# Side-chain swaps in a nanobody designed against HypA

Target, hydrogenase maturation factor HypA from Planctomycetota: MHEAAVAENIIDAVIAQAPKKGGRVIRVVISCGQMNAVNDEAMEFAFDAAAEGTICKGAKLKIKHIPLKAKCKLCGKKFNYDLYDPCCPKCAKSDFEIGEDAPLLLEEIEFEEKR

Starting nanobody, numbered sequentially: QVQLVESGGGLVQAGGSLRLSCAASGRTSSISSMGWFRQAQGKEREFVATIVSSSGATYYTNSVKGRFTISRDDATNTVYLQMNSLKPEDTAIYYCAALEVPTGFPIDLTAIQYYWGQGTQVTVSS

Computed backbone of the complex, before any changes:
Amino acid sequence: MHEAAVAENIIDAVIAQAPKKGGRVIRVVISCGQMNAVNDEAMEFAFDAAAEGTICKGAKLKIKHIPLKAKCKLCGKKFNYDLYDPCCPKCAKSDFEIGEDAPLLLEEIEFEEKR
Amino acid sequence: QVQLVESGGGLVQAGGSLRLSCAASGRTSSISSMGWFRQAQGKEREFVATIVSSSGATYYTNSVKGRFTISRDDATNTVYLQMNSLKPEDTAIYYCAALEVPTGFPIDLTAIQYYWGQGTQVTVSS
């Protein structure tokens, strides 16, 4: 999913969760896995642009990157998969199984304190 | 599935008023918000107004604040856009939209569902 489209989905979801006496949004937290990762700078730029004219204007975007877990088939070592060094860190073999990648989630919305 | 049917568009002189309606049918209990977007010829679709189903909170784009009012009739699952003090720049096709957002955090951002109406033309002459 492209960062601009992700940003639009975030804004729309946040508005749909807004309380009746909605204050401004202070902070938004998302999480993503390795295969659906967003670039932090591009995502923050797209979020700020999409937030203009909404209750999200000026809100801080926090991005959690959830590592993809792997297990070596040879030695059983559990480790974080690394696209740039796809080897078991203990035995240096490339025979491992990969767990499920984390989805792209809206984790948390912080609204300005109520009146 | 959700179906949206707009009505109420037409030709009106500047300074006039018009009321758009959007009737929702189908699985309407899952709708998180309903609202209006518009698209003028040669331009991108832009947000106009939305009303949140659970709270009744309303939000408007800056150019329509004070002139347009969004409201909802729960008995008929119908959302209205009252447009007052219309200007030629309000000329556009107005689309009703419904948004389905999964309940409960965390929200899977890929599971957000949009539904669109067919659009209704609003033309404001000077």

The site comprised a HypA helix (Asn9 to Gln17), the loop after it, Ile55, and a segment running from loop into strand at Pro103 to Glu107. The nanobody's CDR2 lay near the helix's end. Its CDR3 spanned helix and strand, with binder Ile107 and Leu109 making backbone hydrogen bonds to target Leu106 and Leu104, respectively.

All structures and binding outcomes here were computed by a structure prediction model, not measured. Each round modified the incumbent, the best design so far, and was judged against it.

## L99T/Y114N

The CDR3 swaps L99T/Y114N were expected to help binding and were kept. Thr99 preserved the packing against target Asp12, whereas Asn114 gave up the tyrosine's hydrogen bonds to target Asn9 and Asp12. Elsewhere, binder Thr50, Ile107 and Thr110 gained contacts with target Ile15, Ala13 and Leu104, respectively. Closer seating may have outweighed the lost bonds, though neither swap was tested alone.

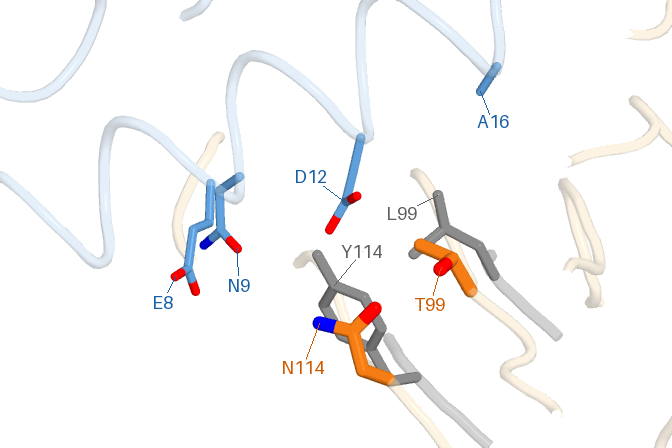
L99T/Y114N near target Asn9 and Asp12, with old side chains gray, new ones orange and target residues blue. Throughout, dashed lines are the polar contacts of just the one model drawn; the text goes by what most predictions agree on, which may be fewer bonds.

## A57P/D108A

A57P/D108A was expected to hurt binding severely, and no reliable complex emerged. In CDR2, Ala57 had rested on target Lys20, while Asp108 in CDR3 had only grazed target Leu104 and Leu105. Proline may have strained CDR2, but the effects could not be separated.

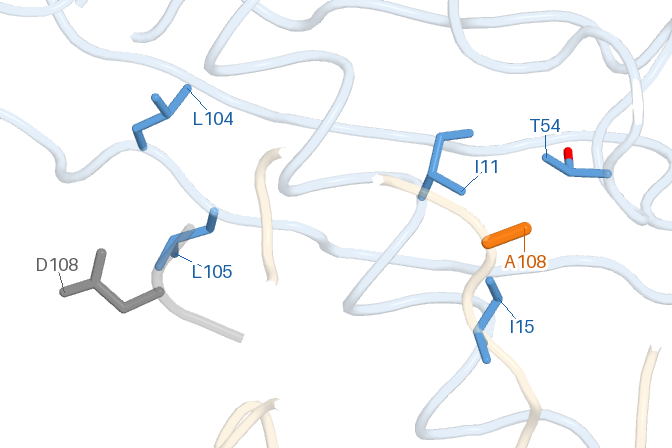
D108A, overlaid on the earlier pose, near target Leu104 and Leu105.

## D108E

On its own, D108E was also expected to hurt badly. The swap kept the charge and added one methylene at a position hardly touching HypA, yet the binding pose became uncertain. The contacts did not explain this.

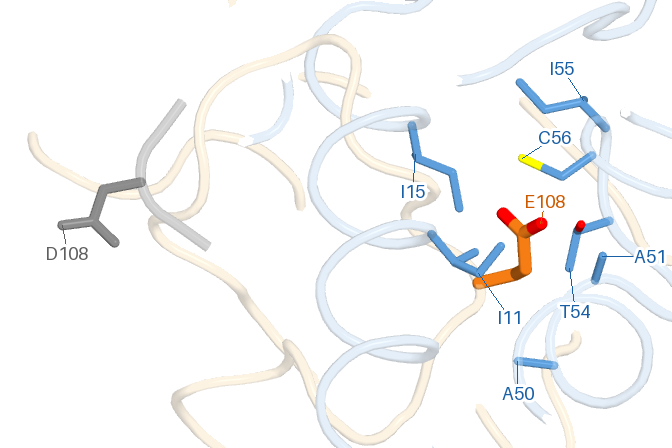
D108E, overlaid on the earlier pose, with target Ile11, Ile15 and Ile55.

## I107T/D108E

For I107T/D108E, the prediction was again that binding would be badly hurt, with no dependable pose. Binder Ile107 had packed against target Ala13, Gln17 and Leu106, and threonine offered less hydrocarbon for that surface. Since D108E alone had been damaging, the threonine's share was unclear.

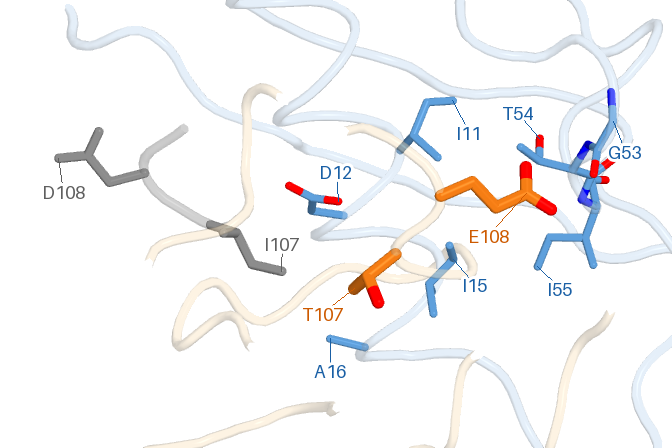
I107T/D108E, overlaid on the earlier pose, with target Asp12, Ile15 and Ala16.

## T110S

T110S in CDR3 was expected to make little difference, and the incumbent stayed. Without threonine's methyl group, the residue merely brushed target Leu104, and binder Val52 lost contact with target Ala16. Neither contact appeared essential.

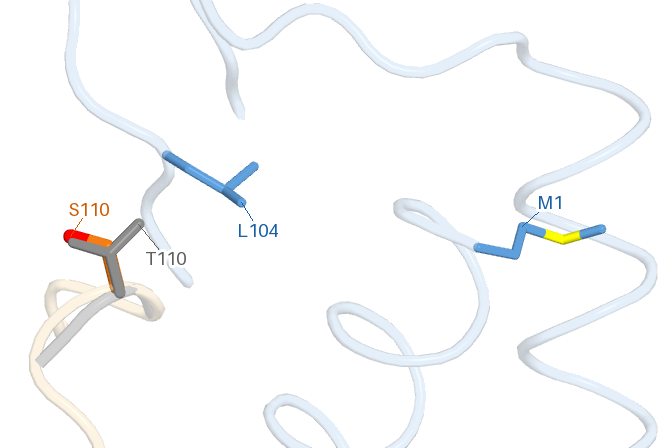
T110S beside target Met1 and Leu104.

## S33H/F105P/D108E/T110S

Together, S33H/F105P/D108E/T110S were expected to help, and all were carried forward. In CDR1, Ser33 had made no lasting contact, whereas His33 hydrogen-bonded to target Asp12 and packed against it and Ile15. Imidazole suits such a spot, offering both a hydrogen-bond donor and a flat face.

In CDR3, Pro105 kept the phenylalanine's contact with target Gln17 but shed those with Leu106, Glu107 and Ile109. The backbone of neighboring Gly104 gained a hydrogen bond to target Gln17. Glu108 now lay against target Pro103 and Leu105, while Ser110 remained peripheral. Proline may have reshaped the loop to accommodate the previously harmful glutamate, but no single swap could be credited.

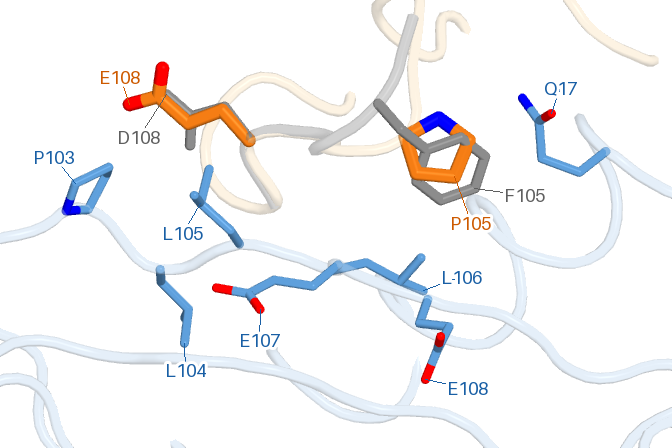
F105P/D108E with target Gln17 and the segment from Pro103 to Glu108.

## T99Y/S110V

A large loss was predicted for T99Y/S110V, which was expected to hurt binding and gave no trustworthy pose. Binder Thr99 had sat against target Asp12, where an aromatic ring may have been too bulky. Valine, replacing a serine at the fringe of target Leu104, could also have contributed.

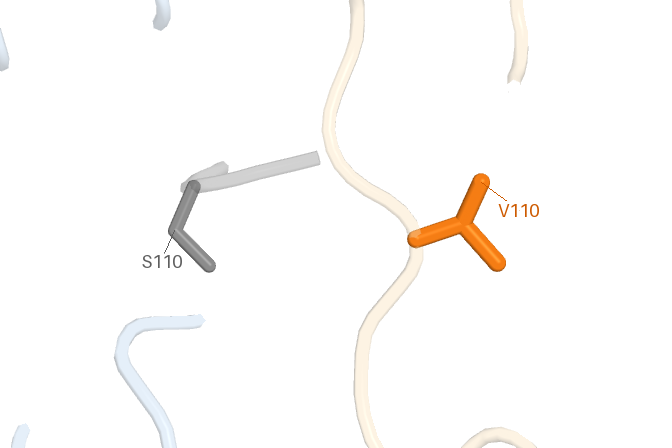
S110V, overlaid on the earlier pose, with no target residue near enough to draw.

## Y59L

The single CDR2 swap Y59L was expected to help, and it entered the incumbent. Tyr59 had packed against target Ala18 and Ile55, whereas leucine met Ile15. Binder Ala57 gained contact with target Ala18, and binder Ile107 lost its contact with target Gln17. A compact aliphatic side chain plausibly fitted this nonpolar part of the helix better than a phenol ring.

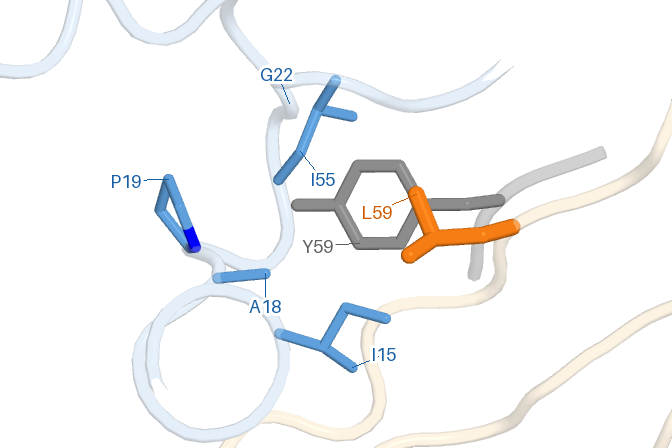
Y59L among target Ile15, Ala18 and Ile55.

## S32V/S55V/A57T/S110M

The combination S32V/S55V/A57T/S110M was expected to hurt greatly, and its placement on HypA was unresolved. Binder Ser32 and Ala57 had touched target Ala16 and Ala18, respectively, and Ser55 had hydrogen-bonded to the Ala18 backbone. Valine cannot make that side-chain bond, and the branched replacements may have crowded the helix end. Met110 added bulk where serine had scarcely touched the target.

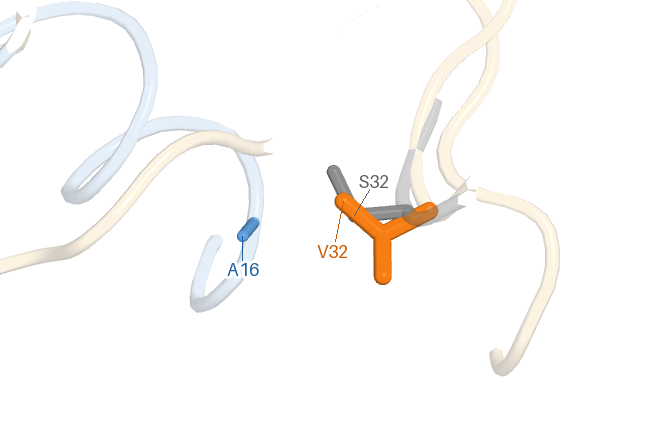
S32V, overlaid on the earlier pose, beside target Ala16.

## V52I/S55Y/L59H/S110T

V52I/S55Y/L59H/S110T was expected to hurt substantially, although a pose was retained. Tyr55 traded the serine's hydrogen bond to target Ala18 for packing on Lys20. Ile52 kept target Ile15 but lost Ala16, and His59 shifted from target Ile15 to Ile55. Thr110 reached target Met1 and Leu104, which apparently did not offset CDR2's looser hold on the helix.

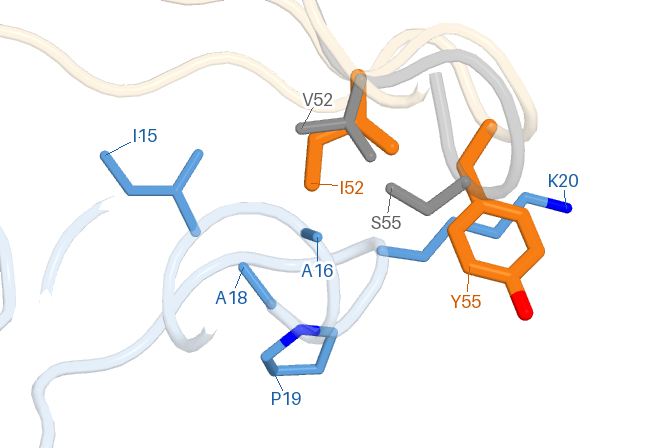
V52I/S55Y with target Ile15, Ala16, Ala18 and Lys20.

## S55Y/V101L/G104N/L109I

With S55Y/V101L/G104N/L109I, binding was expected to be hurt severely, and no credible pose remained. Beyond removing the Ser55 hydroxyl, these swaps enlarged Val101, which had rested on target Ala13 and Ala16, and replaced the flexible glycine bonded to target Gln17. They also moved the branch point of Leu109, which had nestled among target Asn9, Ile10 and Leu104 to Leu106. Any of these could have been responsible.

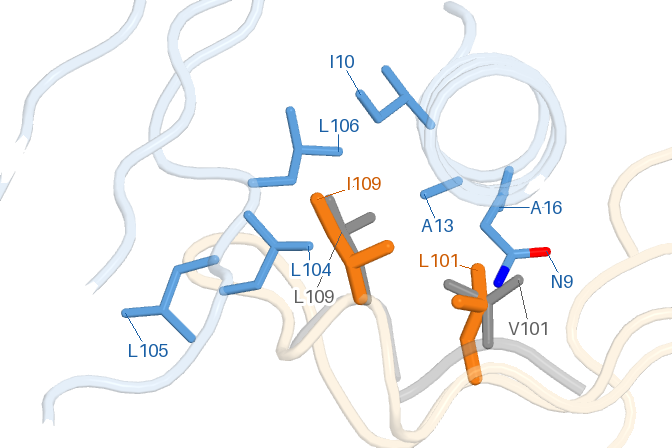
V101L/L109I with target Asn9, Ile10, Ala13, Ala16 and Leu104 to Leu106.

## S32V/S55D/I107L/L109V

S32V/S55D/I107L/L109V was likewise expected to hurt heavily, leaving the pose in doubt. Both CDR3 residues that paired with the target backbone changed shape, and Val109 may have been too short to fill leucine's place. Asp55 also put a negative charge where serine had bonded to the target Ala18 backbone, and Val32 added bulk where serine had met target Ala16. The causes remained entangled.

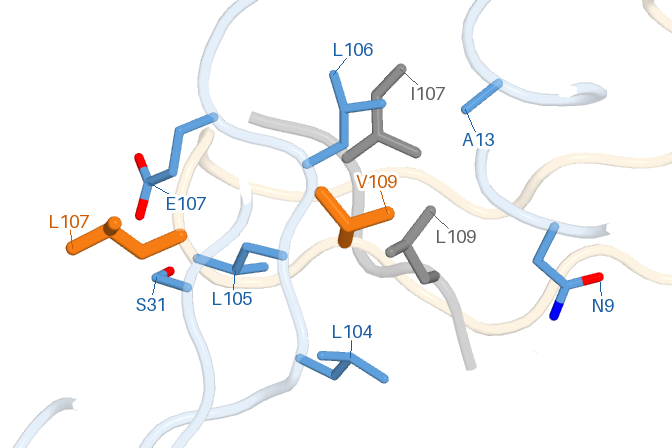
I107L/L109V, overlaid on the earlier pose, with target Asn9, Ala13 and Leu104 to Leu106.

## T50L/G104P

The pair T50L/G104P was expected to hurt, though less drastically. Leu50 in CDR2 packed against target Ile15, which threonine had only skimmed. However, Pro104 lost glycine's backbone hydrogen bond to target Gln17, and binder Ala57 left target Ala18. Proline restricts the backbone and lacks an amide hydrogen, which may have cost more than the added packing returned.

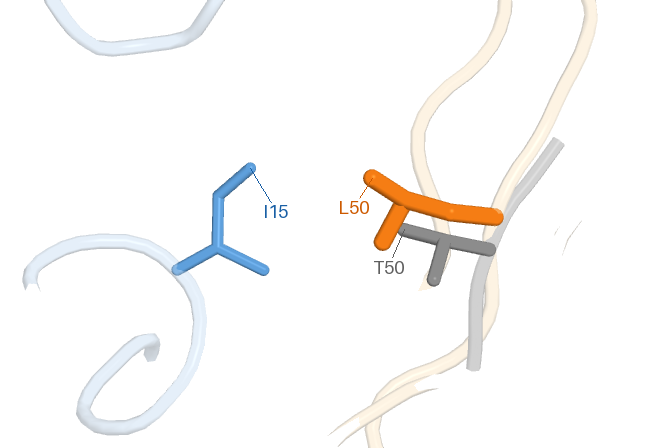
T50L beside target Ile15.

## S32K/G104V/E108R/L109W

No convincing complex was found for S32K/G104V/E108R/L109W, which was expected to hurt binding sharply. Lys32 put a long, charged chain where serine had met target Ala16, Val104 replaced the glycine bonded to target Gln17, and Arg108 reversed the charge beside target Pro103 and Leu105. Tryptophan may also have overfilled the space occupied by Leu109, but no swap was isolated.

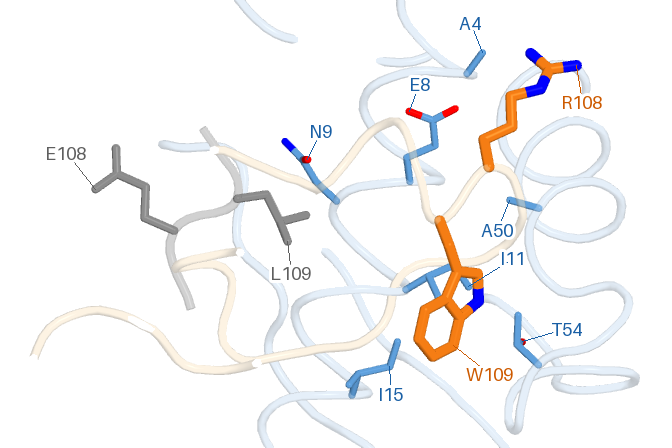
E108R/L109W, overlaid on the earlier pose, with target Glu8, Asn9 and Ile11.

## I107T

I107T alone was expected to hurt markedly, and the pose became unreliable. Binder Ile107 had packed on target Ala13 while pairing with the Leu106 backbone. Threonine has the same backbone and is also beta-branched, so the loss pointed to a need for isoleucine's larger, nonpolar side chain.

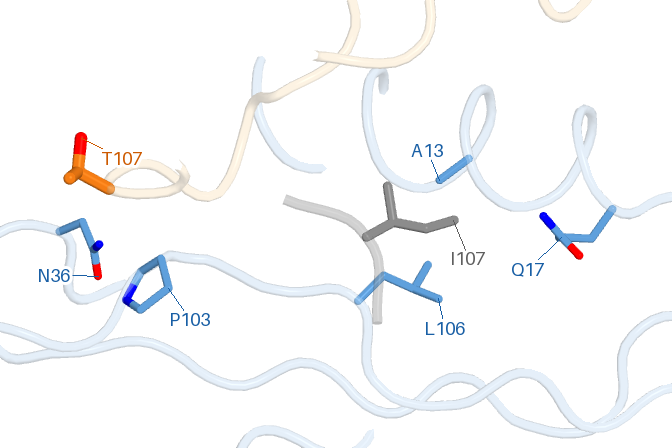
I107T, overlaid on the earlier pose, near target Ala13, Gln17 and Leu106.

## The resulting design

The best design was the incumbent established by Y59L, carrying S33H/Y59L/L99T/F105P/D108E/T110S/Y114N. It had a confidently modelled interface and was predicted to bind far better than the starting nanobody.

Final sequence: QVQLVESGGGLVQAGGSLRLSCAASGRTSSISHMGWFRQAQGKEREFVATIVSSSGATLYTNSVKGRFTISRDDATNTVYLQMNSLKPEDTAIYYCAATEVPTGPPIELSAIQNYWGQGTQVTVSS

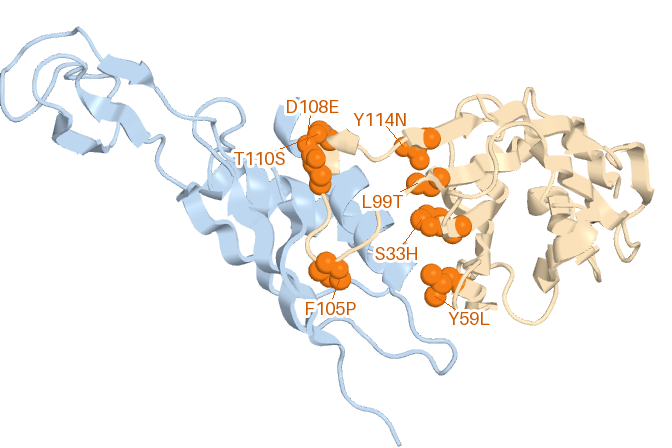
The final complex, with HypA pale blue, the nanobody pale orange and side chains that differ from the start as orange spheres.

## What HypA wants from a binder

The predictions favored a CDR3 that paired with the backbone of target Leu104 and Leu106 while packing aliphatic side chains against the helix. Binder Ile107, on target Ala13, had direct support from a single swap. Leu109, between target Ile10 and the strand, was the most extensively connected residue, though it was replaced only in combinations.

Along the helix, the favored design placed leucine at binder position 59 against target Ile15, histidine at 33 against target Asp12, and compact residues at 32, 52, 57, 99 and 101. Binder Ser55 and Gly104 supplied hydrogen bonds to target Ala18 and Gln17, and every combination replacing either fared worse.

The predictions argued against threonine at binder position 107 and, less conclusively, against added bulk near the helix or reshaping Leu109. Position 110 tolerated serine or threonine. Glu108 depended on its context: it was harmful alone but present in the improved design with His33, Pro105 and Ser110.